# Substitutions in a minibinder against ArsR

The target is the regulatory protein ArsR from Pseudomonadota, or possibly one domain of it. All structures and outcomes here come from computed models of the interface, with no experiment behind them.

Target sequence: MAKFLTDLDRTFSALADPTRRAIVSRLCDGPKSVSELAEPFEIALPSLLKHVRVLEQSGLVRSEKIGRVRTCSIEPRALQATEAWLQQHISGWQKRLDRMEAHIERMMRKK

Starting design: SKYEEEVKKNLEEILKINFGDRLSEKEIKELAEEQLKEQLKIMSPSLAKNFFKIMRDLEKEKAQ

The starting design is a three-helix minibinder of 64 residues. Its helix 1 and the following loop lie along the target helix running from W93 to M108, with binder F19 against target L97, M100, E101 and I104. Binder helix 2 crosses target W93, R96 and M100. Binder helix 3 meets target W85, H89, I90 and W93, and also reaches L8, D9 and F12 near the target's N-terminus.

Each variant is made from the running best, initially the starting design, and compared with it. Substitutions always refer to the binder.

## Helix 3, the loop before it and the start of helix 1

E5K leaves predicted binding about the same. Neither side chain at this helix 1 position keeps a contact with the target, so the charge reversal probably has little to act on. Binder Q35 picks up a contact with target W93, but the starting design remains the running best.

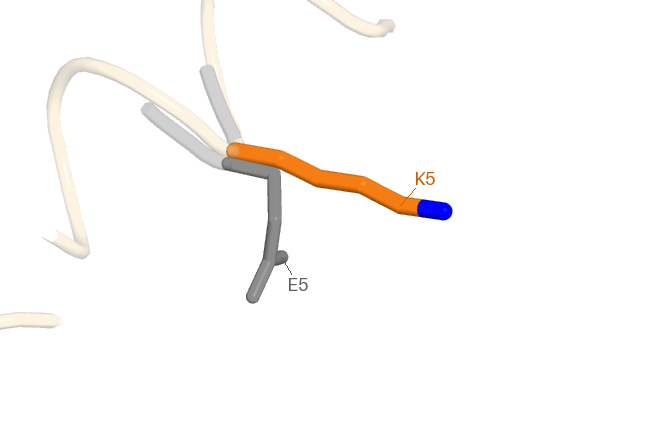
Binder E5K, with no target residue near enough to draw; close-ups show the old side chain in gray, the new one in orange and target residues in blue. These views use one predicted model apiece and draw its polar contacts as dashes; the text follows the consensus of the predictions, so the two can differ.

S44K+M55L is a predicted gain. In the loop before helix 3, S44 only grazes target D9, whereas the longer, positive K44 forms a salt bridge with it. In helix 3, L55 keeps methionine's hydrophobic contacts with target I90 and W93, while binder F51 loses W93. The salt bridge is a plausible cause, although the leucine may contribute too. Both substitutions enter the running best.

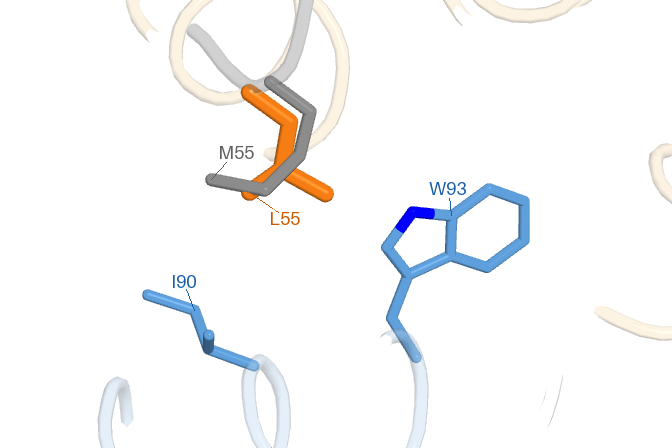
Binder M55L beside target I90 and W93.

L58F ranks about level and is not kept. This position, late in helix 3, has no lasting target contact as either leucine or phenylalanine, so the ring appears to add no useful packing.

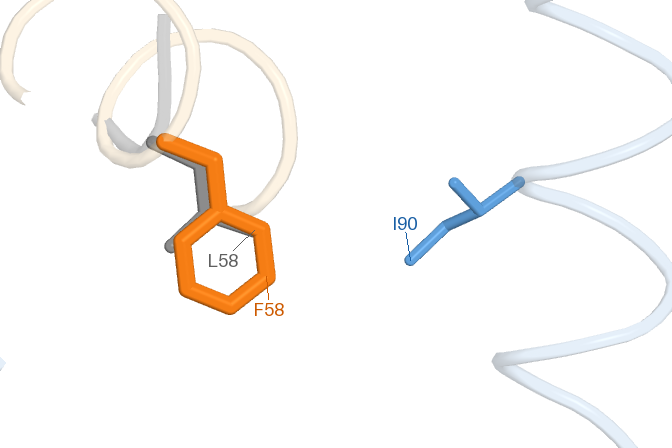
Binder L58F with target I90.

With F52M, predicted affinity is essentially unchanged. The helix 3 phenylalanine rests against target W93, and methionine does not hold that contact. Binder Q39 also leaves W93 and hydrogen bonds to target R96. The ring at 52 seems dispensable, but the running best stays as it is.

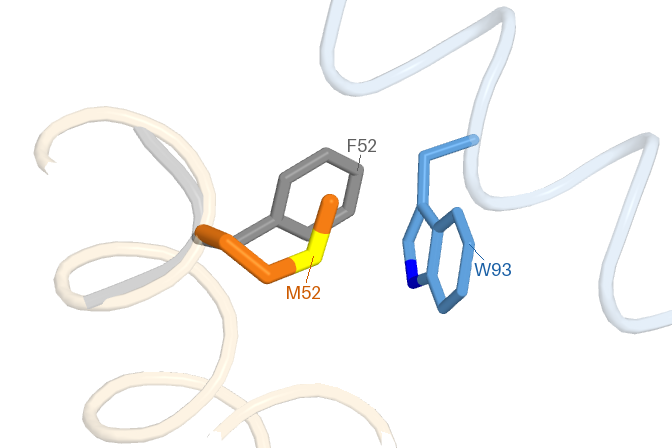
Binder F52M and target W93.

## Around target R96, M100 and F12

F19Q+Q35M is a large predicted loss and is dropped. In the running best, F19 of helix 1 covers target L97, M100, E101 and I104, and Q35 of helix 2 touches M100. The model cannot place the variant with confidence, so its contacts are unknown. A polar amide is probably a poor replacement for a ring on this mostly hydrophobic patch, though Q35M may share the blame.

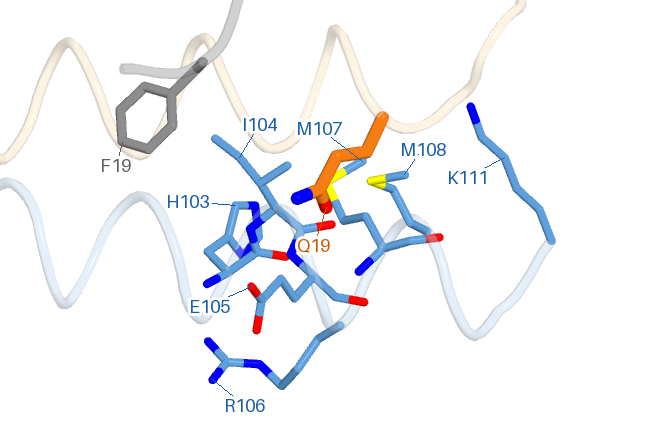
Binder F19Q, with the variant laid onto the earlier design's pose, near target residues including I104, E105 and M108.

L23I+Q35E makes no clear difference to the ranking. The loop residue at 23 stays against target I104. E35 trades glutamine's contact with target M100 for W93 and R96, forming a salt bridge with the arginine. Binder E38 also reaches R96, while Q39 loses W93. An acid seems acceptable beside this positive residue, but the pair is not carried forward.

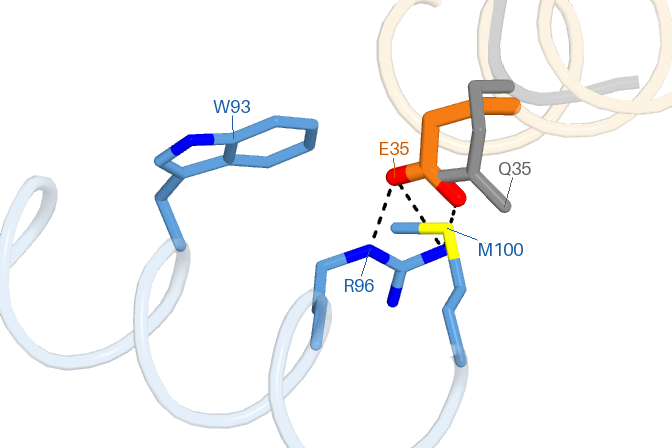
Binder Q35E among target W93, R96 and M100.

Q35I+N50V is far less likely to bind, by the model, and is discarded. Q35 had touched target M100, and N50 in helix 3 had lain against target F12 and A16. No reliable pose emerges to show what replaces these contacts. Both new residues branch at the beta carbon, which can be awkward in a helix, but their effects cannot be separated.

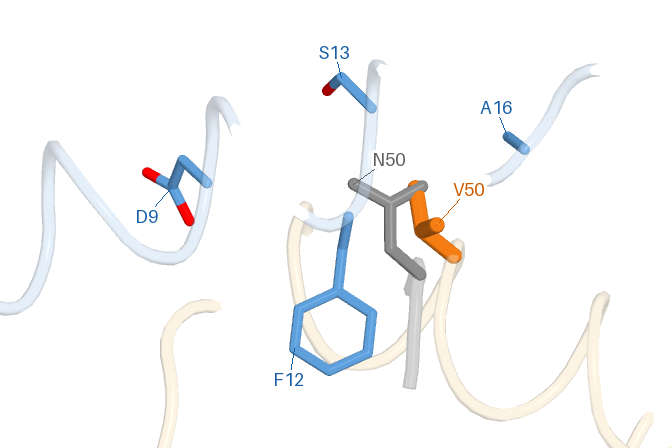
Binder N50V near target D9, F12, S13 and A16.

L47A ranks worse, so leucine stays. Near the start of helix 3, L47 fits against target L8, D9 and F12, whereas alanine touches only W85. Contacts from binder Q39 to target W93 and binder D57 to target R21 also disappear. A methyl group is probably too small to fill this site.

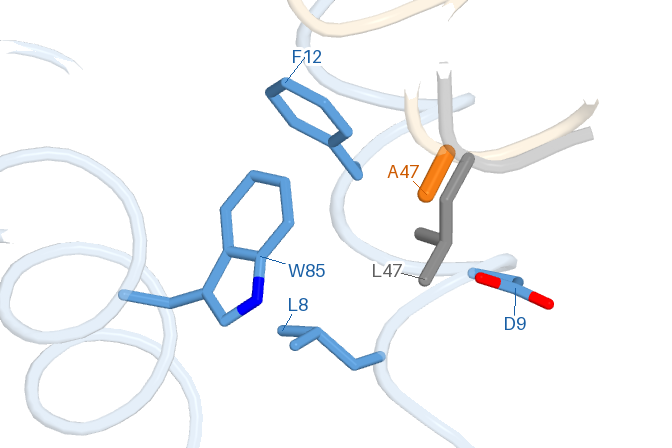
Binder L47A with target L8, D9, F12 and W85.

## Around target W93 and W85

I14Y+Q39K is a much poorer predicted binder and is rejected. In helix 1, I14 lies against target W93; tyrosine keeps that contact, hydrogen bonds to the tryptophan and reaches L97. In helix 2, Q39 also meets W93, but K39 only brushes target H89. Binder Q35 gains W93, and binder L15 loses target M100. The bulky ring may displace helix 1, or the lysine may be unwelcome near target R96. Either way, extra contacts at one residue do not guarantee a better design.

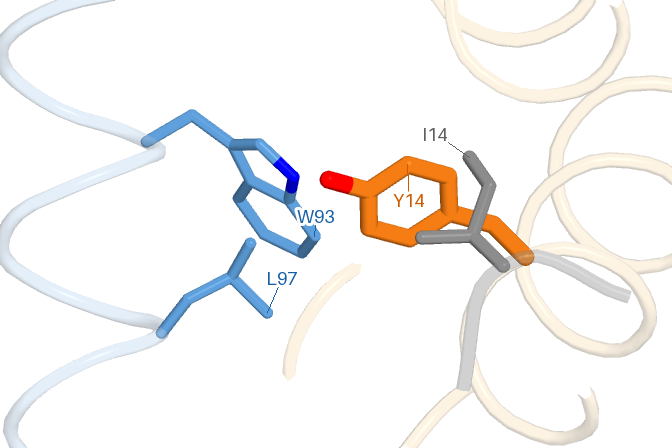
Binder I14Y beside target W93 and L97.

E38D+F52L gives neither a predicted gain nor a loss, and is not retained. Both acids at 38, in helix 2, sit at the very edge of target R96. L52 gives up the ring's contact with target W93, and binder Q39 again switches from W93 to a hydrogen bond with R96. This supports the view that 52 need not be aromatic.

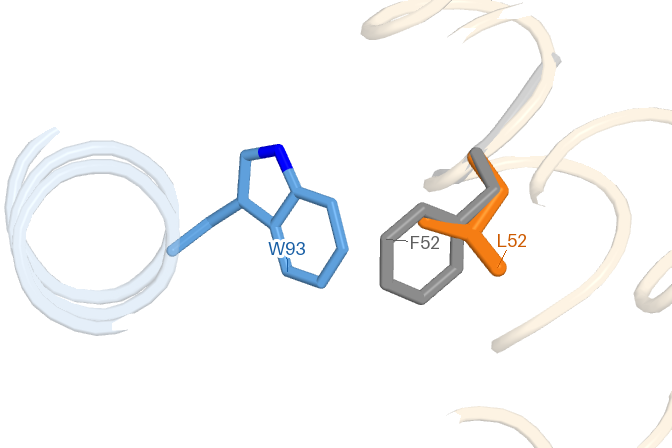
Binder E38D's companion substitution, F52L, beside target W93.

For L31V+L47F, predicted affinity decreases sharply, and the pair is dropped. L31 in helix 2 leans on target M100, which the shorter valine scarcely reaches. F47 keeps leucine's contacts with target L8, D9 and F12 and adds W85. Binder F51 gains F12, but binder M43 loses W85 and Q39 loses W93. The ring may crowd out M43, and the valine may leave M100 poorly covered.

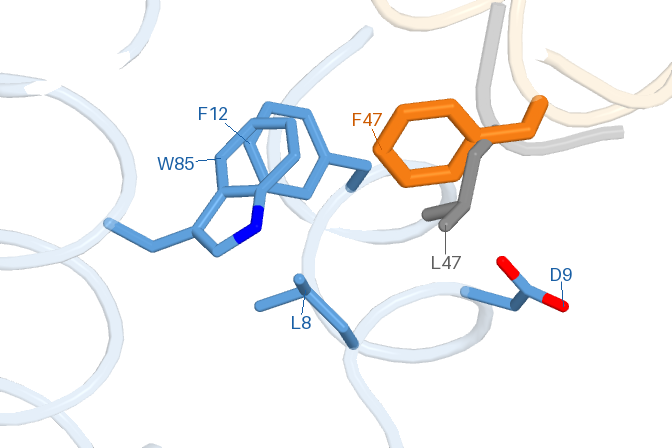
Binder L47F among target L8, D9, F12 and W85.

F19M+M43Q is a poorer predicted binder and is set aside. M19 still meets target M100, E101 and I104 but no longer L97. The loop residue M43 had lain on target W85, while glutamine only skims W85 and H89. Binder Q39 loses target W93 as well. Both substitutions reduce hydrophobic coverage, so either could account for the result.

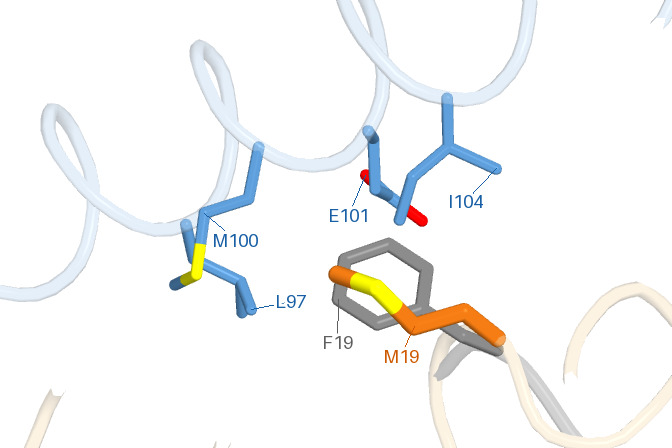
Binder F19M with target L97, M100, E101 and I104.

## Helix 1 and the target's long helix

N10Y ranks better and joins the running best. Neither residue at this helix 1 position holds a target contact, so direct packing does not explain the gain. Elsewhere, binder Q35 gains a backbone hydrogen bond with target R96, and Q39 leaves W93 to hydrogen bond with R96. The tyrosine may act indirectly, through how the binder's helices sit. The Q39 switch alone seems insufficient, since it also occurs in variants that rank level.

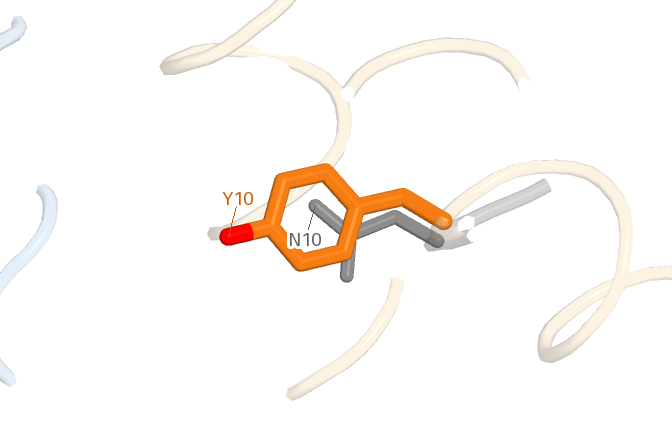
Binder N10Y, with no target residue close enough to be drawn.

F19W is about as likely to bind, by the model, and phenylalanine is kept. Tryptophan covers the same target L97, M100, E101 and I104 and adds a hydrogen bond to E101. However, binder I14, N18 and R22 lose their contacts with target W93, L97 and I104, respectively. The larger ring seems to fit at some cost to its neighbours.

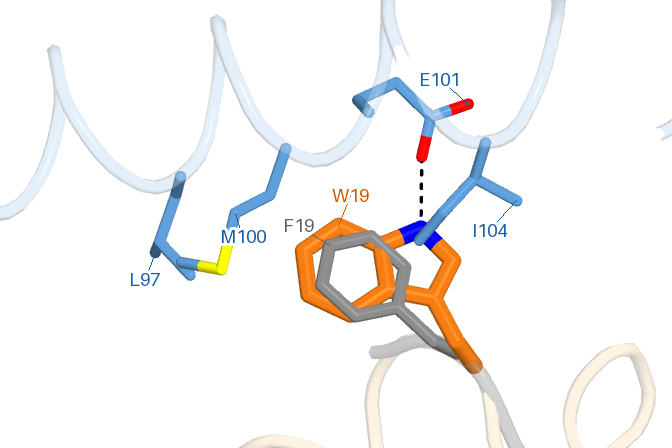
Binder F19W against target L97, M100, E101 and I104.

## Helix 2 and the ends of the interface

Q35Y+L47Y ranks far worse and is rejected. Q35 now hydrogen bonds to target R96 and touches M100; tyrosine lies against W93 and R96 without those bonds. Y47 keeps target F12 and W85 but loses L8. Binder E38 gains a salt bridge with R96, yet binder L31 loses M100, Q39 loses its hydrogen bond and M43 loses W85. That last loss also accompanies F47, suggesting that a ring at 47 crowds the loop, though neither ring is tested alone.

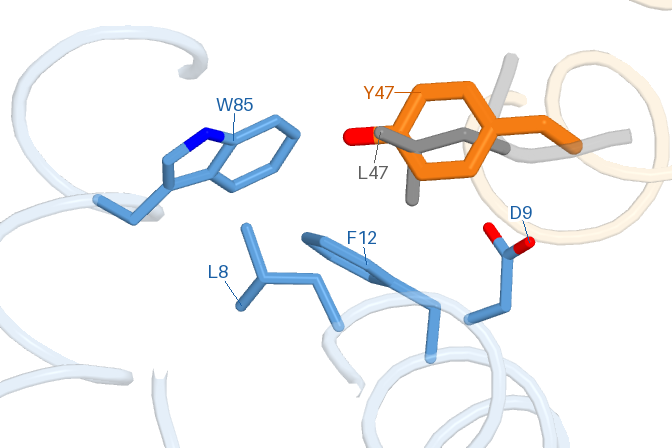
Binder L47Y near target L8, D9, F12 and W85.

L31Q+D57S brings a large predicted loss and is not kept. Q31 hardly reaches target M100. In helix 3, D57 forms a salt bridge with target R21, which the short, neutral serine cannot replace. Binder K53 and I54 both lose their hold on target A16, and binder N18 loses L97. The pair appears to loosen two separate regions, in unknown proportions.

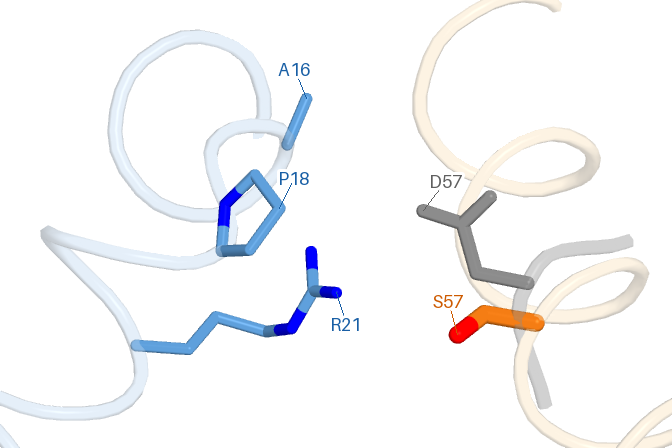
Binder D57S with target A16, P18 and R21.

Predicted affinity falls steeply with L23M+Q35M, which is discarded. M23 still touches target I104. M35 lies against target W93, R96 and M100 but cannot make glutamine's side-chain hydrogen bond, and the backbone bond to R96 goes too. Binder N50 gains target S13, while N18 loses L97. Every variant with a hydrophobic or aromatic residue at 35 ranks far worse, whereas the glutamate variant holds level. This suggests that R96 favors a polar partner, although each of those variants carries a second substitution.

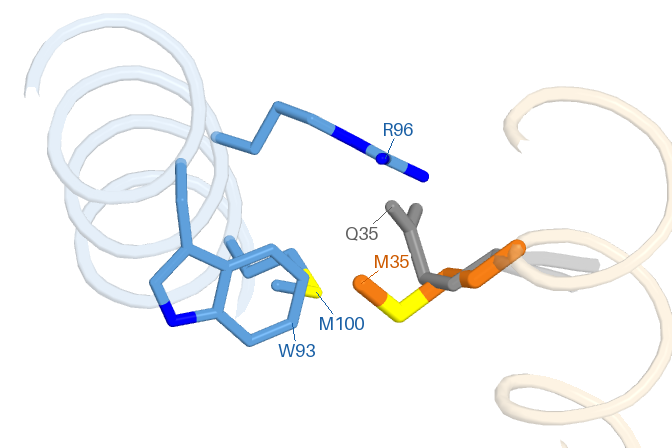
Binder Q35M among target W93, R96 and M100.

R22Q+I54T is a far poorer predicted binder and is dropped. In the loop after helix 1, R22 forms salt bridges with target E101 and E105; glutamine keeps only the contacts with I104 and M108. In helix 3, I54 nestles against target F12, L15 and A16, while the smaller, more polar threonine has no stable contact. Binder L55 loses target I90, and L47 regains D9. Lost charge pairing and lost hydrophobic packing are both plausible causes.

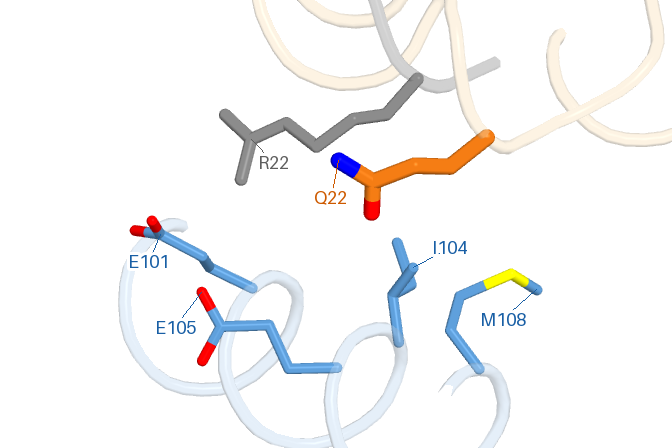
Binder R22Q near target E101, I104, E105 and M108.

## Beside target L97 and W93

N18H+F52M is a predicted gain, and both substitutions are carried forward. In helix 1, histidine touches target L97 as asparagine did, and M52 here keeps the contact with target W93. The contacts therefore offer no clear explanation. F52M alone was neutral in an earlier design, which hints that the histidine ring matters, but N18H is not tested on its own.

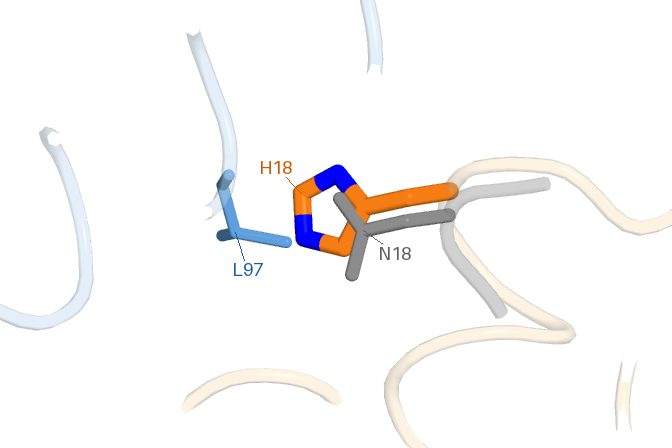
Binder N18H beside target L97.

## The resulting design

The overall best carries N10Y+N18H+S44K+F52M+M55L. It ranks far better than the starting design, and its interface is predicted with confidence.

Final design: SKYEEEVKKYLEEILKIHFGDRLSEKEIKELAEEQLKEQLKIMKPSLAKNFMKILRDLEKEKAQ

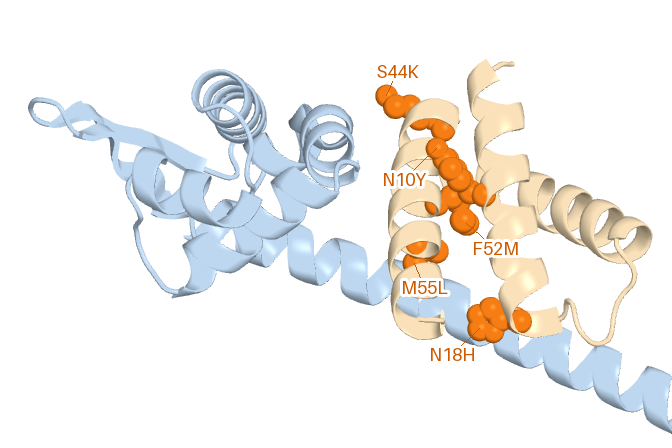
The whole final complex, with the target in pale blue, the binder in pale orange and the side chains that differ from the start as orange spheres.

## What this target wants from a binder

The predictions favor hydrophobic side chains of well-matched size across the middle of the interface. Binder 19 suits an aromatic ring, phenylalanine or tryptophan, over target L97, M100 and I104. Leucine is favored at 31 against target M100 and at 47 against target L8, F12 and W85, with methionine at 43 on W85 and isoleucine at 54 on target F12, L15 and A16. Binder L11, I14, M52 and L55 surround target W93, and F51 covers target W85 to I90, though L11 and F51 are never varied.

Around this core, the predictions favor complementary polar groups: binder R22 for target E101 and E105, K44 for target D9, D57 for target R21, and Q35 and Q39 for target R96. Glutamate is also tolerated at 35. Y10 helps without a steady target contact, and H18 may help beside target L97.

The models argue against alanine or a ring at 47, hydrophobic or aromatic residues at 35, smaller or polar replacements at 19, 31, 43 and 54, the I14Y+Q39K pair, and removing the charges at 22 and 57. Apart from L47A, these warnings rest on paired substitutions, so the share due to each position remains uncertain.